Substitutions in a minibinder against Macrococcus 6-carboxy-5,6,7,8-tetrahydropterin synthase

The binder covers a surface of Macrococcus 6-carboxy-5,6,7,8-tetrahydropterin synthase made of strands bearing charged side chains, a loop presenting phenylalanine and asparagine, and a proline- and isoleucine-containing loop beside a helix.

Target sequence: MNPLEHIQQPQQTSYYQKDILLNLSFTFTTTNRIFFPKGKHKDLFNHNYKFDLSIKSPVDTYGLAIDFYQIERDYNEKIAPQLNAPILNESLPEMNTTVENIAYFIWEQFENILDQTSTVQTLTLYETAHHSVSLNKDMMQ

Starting binder, 66 residues: RRKRMEKTDEYYRAIIALAEEDLEEVRAGKGYGLYPEDYEIEELEEGLANLEAEYREYRAEQRRRQ

Folding the sequences together gives this model.
């Protein structure tokens, strides 16, 4: 017996029609050389990065926002290969691959793959559990 | 210009050797100078261990393909 078989589509499929923030988390691992003044550098070997992303989406008449799984597929296909490179410096645009600049890059990549109905609202990129940077939409205008 | 490095046996040997060299320098007091020395050492030790584990998996995969 299917215990959900008696459940019928409600006459009203929406409760409220406002925008909502979708929250997603991603990780990537790479080797990264970071440059400092006076010819100094720091090497991060097989380093694990984590970032949290908030995307503003409308909620439709069925109570649905944009699809989390589609965003994850798009990340894995279009963004992750650039971040999970053997050597990050070789895969990203010519820049110092600081946690700040990597955060700007990730923000732009997501903005490029989202449709017109959705926008990145916040991004927090963790270099370590204790060190992170955050971006919000006001900063990126 | 800059081409993406491929993960080959040569890649692993080179990057592990660099990580070992960086670790030796930090232990000798010639570190990055950005954080306390013990923090820099721990970070490099973790990265090296992770590279060595990844290299072992690479070698195992190469043996399976033979």
């Amino acid at each position: 017996m299917n215990p959900l078989e008696h459940i019928q589509q409600p006459q009203q499929t929406s409760y409220y029609q406002k925008d909502i923030l979708l929250n997603l988390s991603f990780t990537f691992t790479t080797t990264n050389r970071i440059f400092f003044p006076k010819g100094k550098h720091k090497d991060l070997f097989n380093h694990n990065y984590k970032f949290d992303l908030s995307i503003k989406s409308p909620v439709d008449t069925y109570g649905l926002a944009i699809d989390f799984y589609q965003i994850e597929r798009d990340y894995n296909e279009k963004i992750a290969p650039q971040l999970n490179a053997p050597i990050l410096n070789e895969s990203l645009p010519e820049m110092n691959t600081t946690v700040e600049n990597i955060a700007y890059f990730i923000w732009e990549q997501f903005e490029n793959i989202l449709d017109q109905t959705s926008t990145v609202q916040t991004l927090t990129l963790y270099e370590t559990a204790h060190h992170s940077v955050s971006l919000n939409k006001d900063m990126m205008q | 210009r800059r081409k993406r490095m491929e993960k080959t046996d040569e890649y692993y040997r080179a990057i592990i050797a660099l990580a070992e060299e960086d670790l030796e320098e930090v232990r000798a007091g010639k570190g990055y100078g950005l954080y306390p020395e013990d923090y820099e050492i721990e970070e490099l030790e973790e990265g090296l261990a992770n590279l060595e584990a990844e290299y072992r998996e690479y070698r195992a995969e190469q043996r399976r393909r033979q």

The binder's N-terminal loop lies along target P86, I87 and E90, its two helices meet target F45, and the loop between them reaches target K42. Below, residues not marked as the target's belong to the binder. All structures and binding outcomes are computational estimates, not measurements.

1. With R4->K and I15->M, predicted affinity is higher than for the starting design. In the N-terminal loop, K4 rests against target E90, which arginine only grazed. In helix 1, M15 keeps the contacts with target T31 and F45 and adds target I87, plausibly because methionine is longer and more flexible. Both substitutions are carried forward.

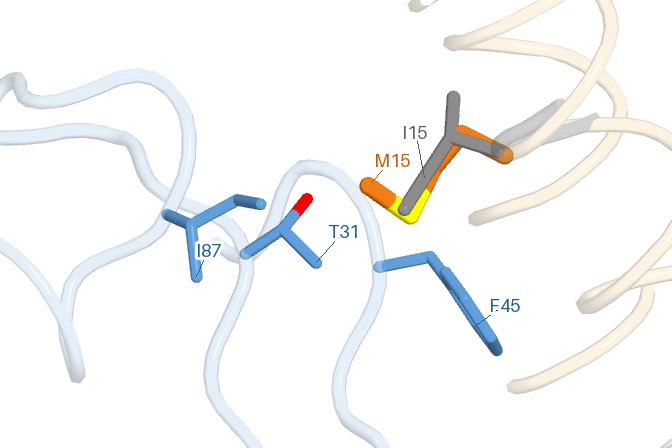
I15->M beside target T31, F45 and I87, with the old side chain gray, the new one orange and target residues blue. These views use one predicted model apiece and draw its polar contacts as dashes; some don't hold up in repeat predictions, and the text doesn't count them.

2. M5->W with K7->Y is far inferior by the score to the best design so far. M5 lay against target I87 and K7 against target P86, but the variant cannot be placed reliably, so no new contacts show which loop substitution is responsible.

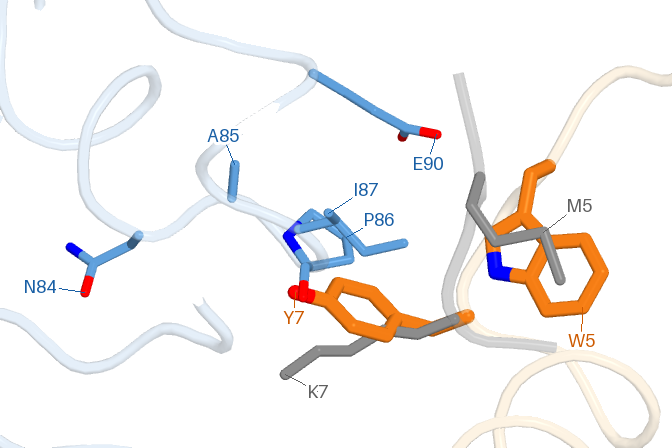
M5->W and K7->Y, overlaid on the earlier pose, near target N84, A85, P86, I87 and E90.

3. D22->Q and E43->Q make the binder much less likely to bind, by the model. In helix 1, Q22 removes a negative charge near target D43 but gives up contact with target F45. In helix 2, Q43 trades a salt bridge to target K42 for glancing contacts. L51 also leaves target F45, so poorer coverage of that ring may outweigh any relief of repulsion.

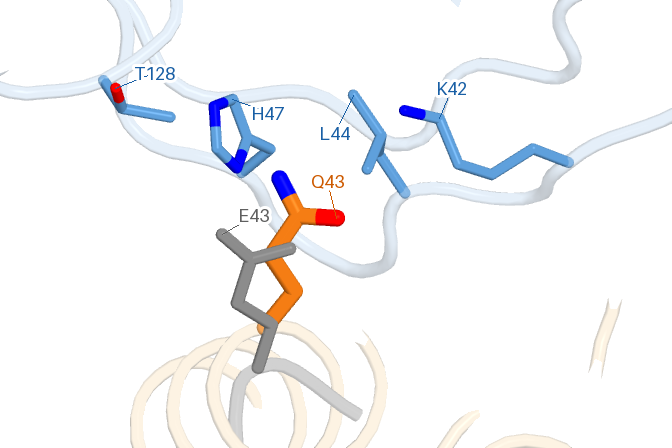
E43->Q with target K42, L44, H47 and T128.

4. After E6->K and K7->Y, the modelled interface deteriorates sharply. E6 had no stable partner, whereas K7 touched target P86. That casts more suspicion on position 7, although the model finds no dependable arrangement to inspect.

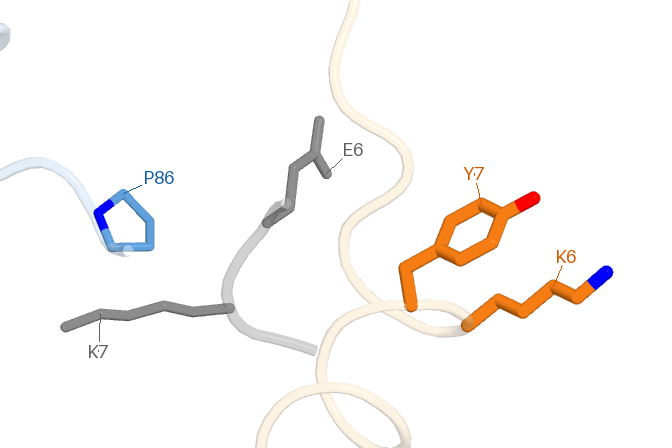
E6->K and K7->Y near target P86, superimposed on the earlier pose.

5. K7->Y alone gives much lower predicted affinity, and the binder's placement is again uncertain. This substitution is thus enough to account for designs 2 and 4. A rigid ring may fit beside target P86 less readily than the slender lysine chain.

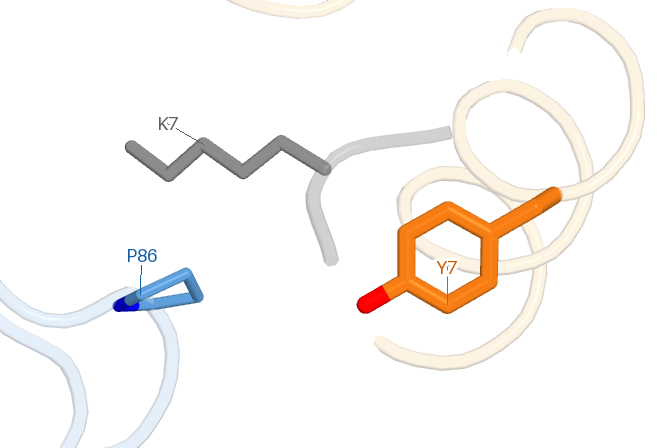
K7->Y beside target P86, overlaid on the earlier pose.

6. With M5->W and E43->Q, the modelled interface improves. W5 preserves the packing against target I87 and the backbone hydrogen bond to target E90 while offering a broader nonpolar face. Q43 exchanges the salt bridge to target K42 for contact with target L44, and K4 gains a hydrogen bond to the backbone of target E90. Both substitutions are kept, though neither can be credited alone.

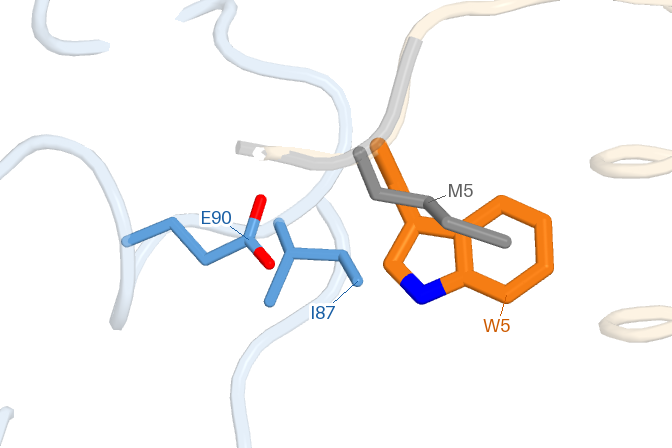
M5->W with target I87 and E90.

7. E6->F with Y32->L is far inferior by the score to design 6. F6 finds no lasting partner. In the connecting loop, Y32 lay against target H41 and K42, and leucine reaches only the latter. The binder shifts and K4 loses its hydrogen bond to target E90, changes that either substitution could cause.

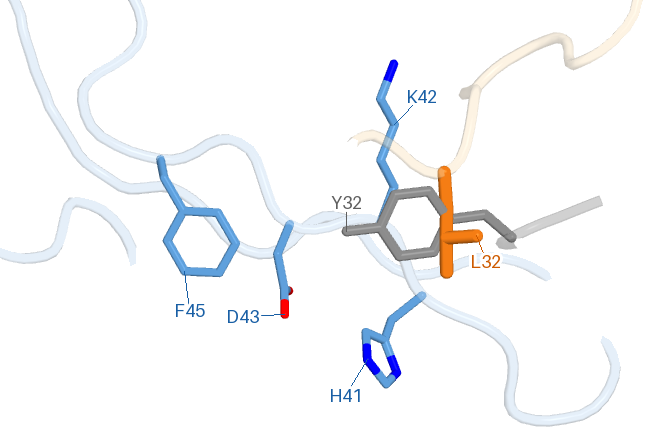
Y32->L with target H41, K42, D43 and F45.

8. Predicted affinity is much lower with Y11->L. Leucine in helix 1 still touches target P86 but has no hydroxyl to bond to its backbone. M15 also parts from target F45 and Q43 from target L44, suggesting that the tyrosine helps seat the whole binder.

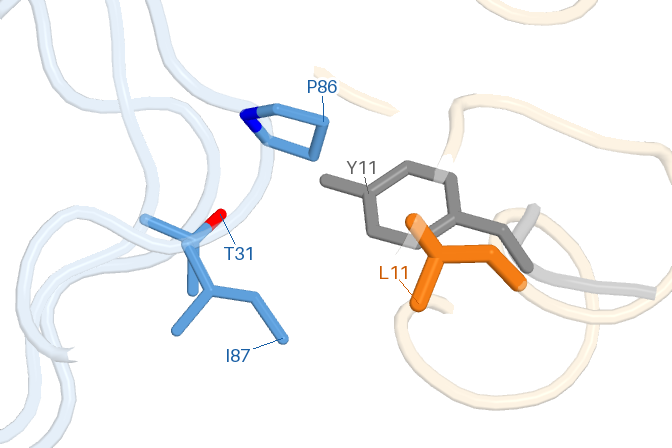
Y11->L with target T31, P86 and I87.

9. L44->G leaves predicted affinity about the same. Helix 2 loses a contact with target F45, while Q43 gains a hydrogen bond to target K42 that may compensate. Design 6 remains the best design so far.

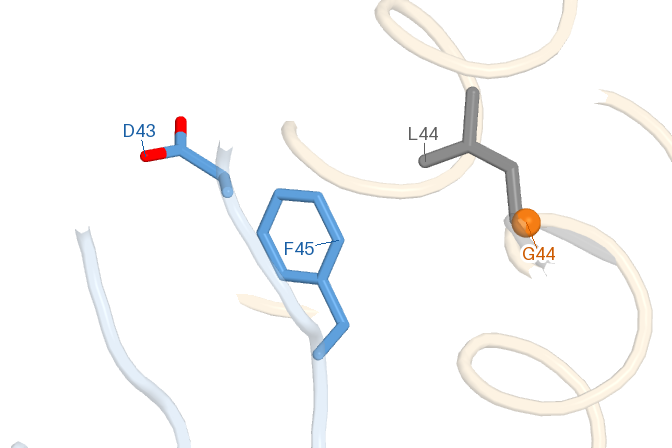
Binder L44->G near target D43 and F45.

10. K7->Y with D22->P is much less likely to bind, by the model, and yields no trustworthy placement. The tyrosine was already damaging alone. Proline removes the charge near target D43 but may also distort helix 1; its effect cannot be separated here.

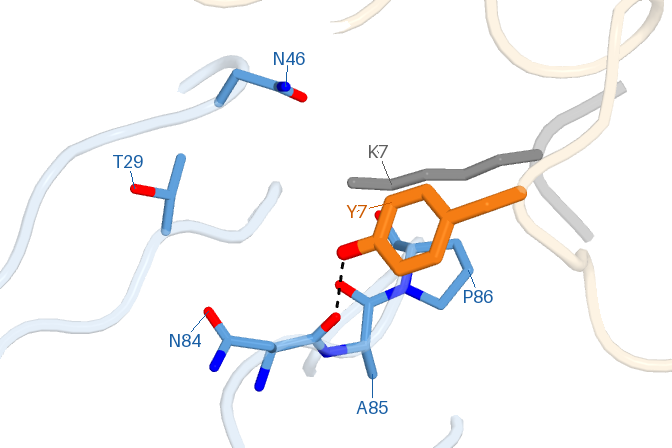
K7->Y with target T29, N46, N84, A85 and P86.

11. The modelled interface deteriorates with L51->V. In helix 2, leucine spanned target F45 and N46, whereas the shorter valine reaches only the asparagine. The backbone of N50 also loses its hydrogen bond to target N46, so side-chain reach appears to matter here.

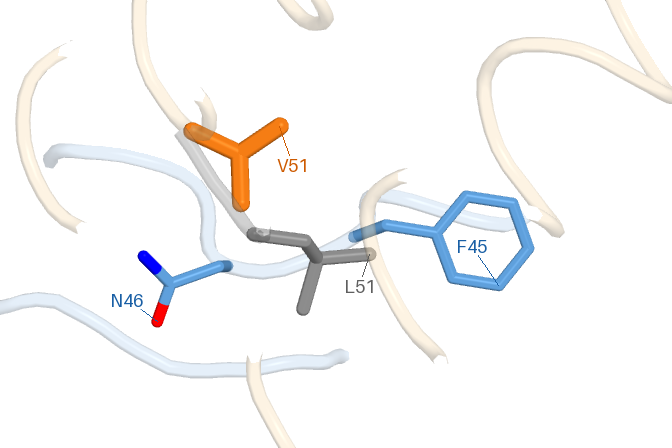
L51->V with target F45 and N46.

12. Q43->I is superior by the score and gives the new best design so far. Glutamine rested on target L44, yet isoleucine only brushes target D43 and L44, so its own contacts do not explain the gain. The benefit may be indirect, since Y35 acquires a hydrogen bond to target K42.

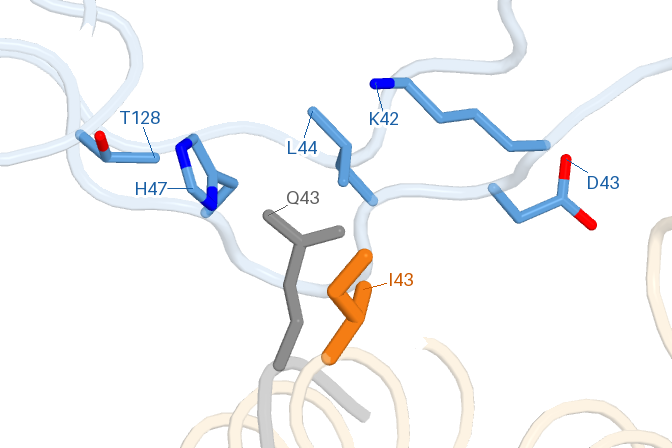
Q43->I with target K42, D43, L44, H47 and T128.

13. For K7->Y with G33->Y, predicted affinity is much lower than for design 12. Y7 is placed this time, bonding to the backbone of target N84 and A85, but Y33 lacks glycine's backbone hydrogen bond to target K40. Y32 leaves target H41 and K42, and L34 leaves target K40. New contacts from Y35 and Y39 to target E127, T128 and H131 apparently do not make up for these losses.

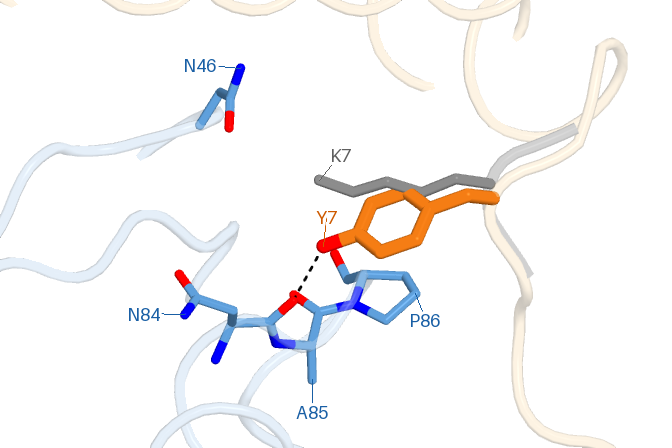
K7->Y with target N46, N84, A85 and P86.

14. With D22->N and E54->Y, the modelled interface deteriorates greatly. N22 removes the like charge near target D43 but makes little contact. In helix 2, Y54 replaces a hydrogen bond to target N46 with bonds to target T29 and N48. K7 gains bonds to the target backbone while K4 and W5 lose theirs to target E90, suggesting a costly rearrangement of the N-terminal loop.

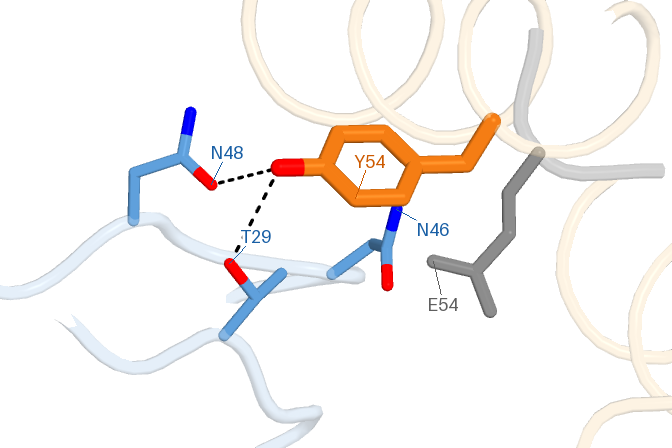
E54->Y with target T29, N46 and N48.

15. K3->N with G47->I is far inferior by the score, and the model settles on no reliable complex. K3 only skimmed target E90. G47 in helix 2 sat close to target F45 and N46, where a branched side chain may not fit, though this is not tested alone.

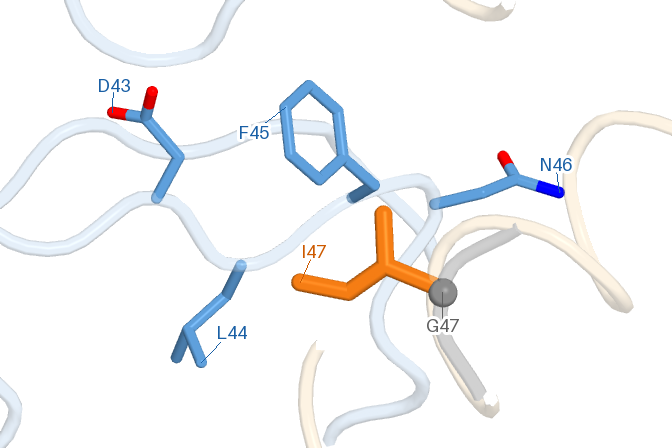
G47->I, overlaid on the earlier pose, near target D43, L44, F45 and N46.

16. G33->A and L34->K leave the binder less likely to bind, by the model. A33 loses the backbone hydrogen bond to target K40. K34 gives up leucine's packing against target F36, K40 and K42, and Y35 also leaves target K42. The loop may need glycine's flexibility, or the added positive charge may be repelled by the two target lysines.

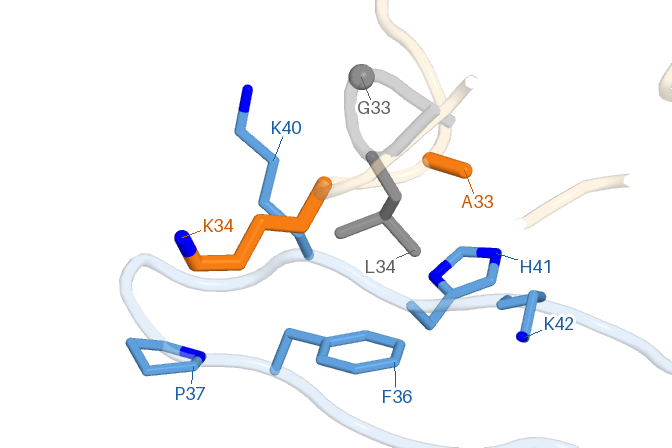
G33->A and L34->K with target F36, P37, K40, H41 and K42.

17. K7->W gives much lower predicted affinity, with no well-defined binding arrangement. As with tyrosine, an aromatic ring seems a poor replacement for the flexible, charged lysine beside target P86.

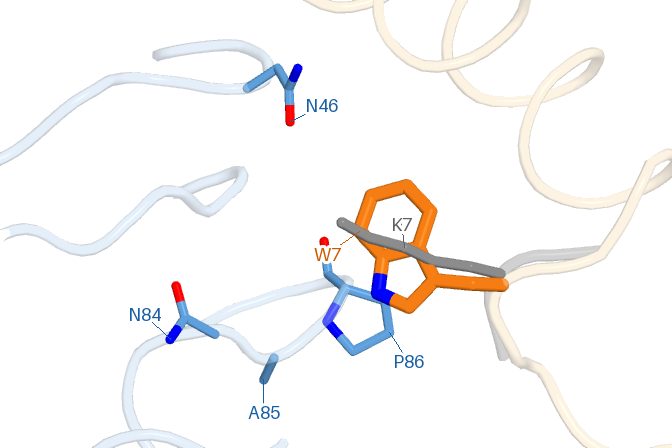
K7->W, superimposed on the earlier pose, near target N46, N84, A85 and P86.

18. N50->G with L51->R is much less likely to bind, by the model. N50 made hydrogen bonds to target N46, and L51 covered target F45 and N46; the variant's position is unresolved. Glycine may loosen helix 2, and arginine would bring charge into a largely nonpolar contact.

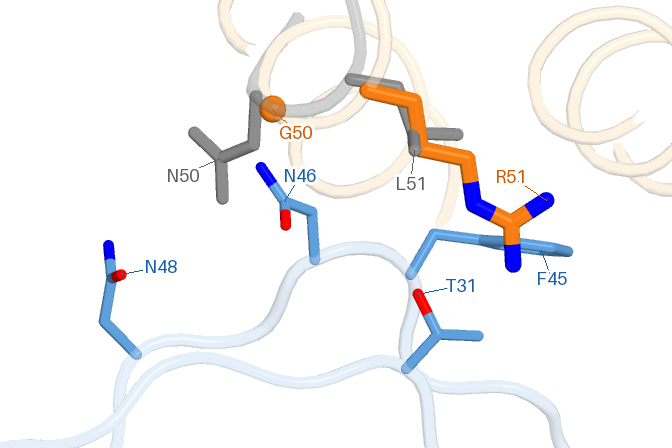
N50->G and L51->R, overlaid on the earlier pose, near target T31, F45, N46 and N48.

19. K4->R is about level by the score, so lysine stays. Both long, basic side chains lie against target E90 and bond to its backbone. This reversal suggests that I15->M drove the gain in design 1, although the background now differs.

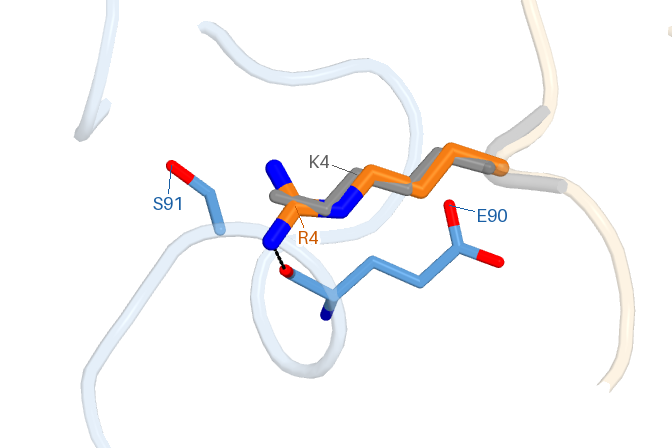
K4->R with target E90 and S91.

Design 12 is the best overall, carrying R4->K, M5->W, I15->M and E43->I relative to the start. Its predicted affinity is much higher than the starting design's, and its interface is modelled with confidence.

Final sequence: RRKKWEKTDEYYRAMIALAEEDLEEVRAGKGYGLYPEDYEIEILEEGLANLEAEYREYRAEQRRRQ

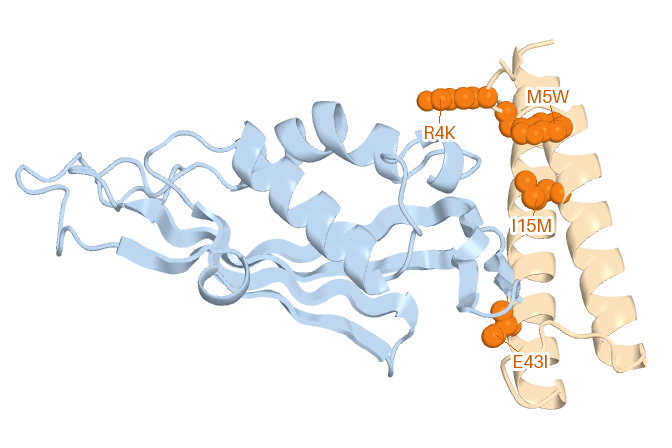
The final complex, with the target pale blue, the binder pale orange and side chains that differ from the start as orange spheres.

The predictions favor nonpolar coverage of target F45, supplied by M15, L18, A19 and L51, with the binder's L44 dispensable. Beside it, polar N50 and E54 hydrogen-bond to target N46. Along target P86, I87 and E90, the favored set is lysine or arginine at position 4, a large hydrophobic residue such as tryptophan at 5, lysine at 7 and a hydrogen-bonding tyrosine at 11. Y32, G33, L34 and Y35 hold the connecting loop against target K40 to D43. Position 43 needs no salt bridge and does better with isoleucine than glutamine.

The predictions disfavor aromatic residues at position 7, leucine at 11 and valine at 51. With less certainty, because the substitutions came in pairs, they also disfavor larger residues at G33 or G47, positive charge at 34 or 51, and replacement of D22, despite its nearness to a like charge on the target.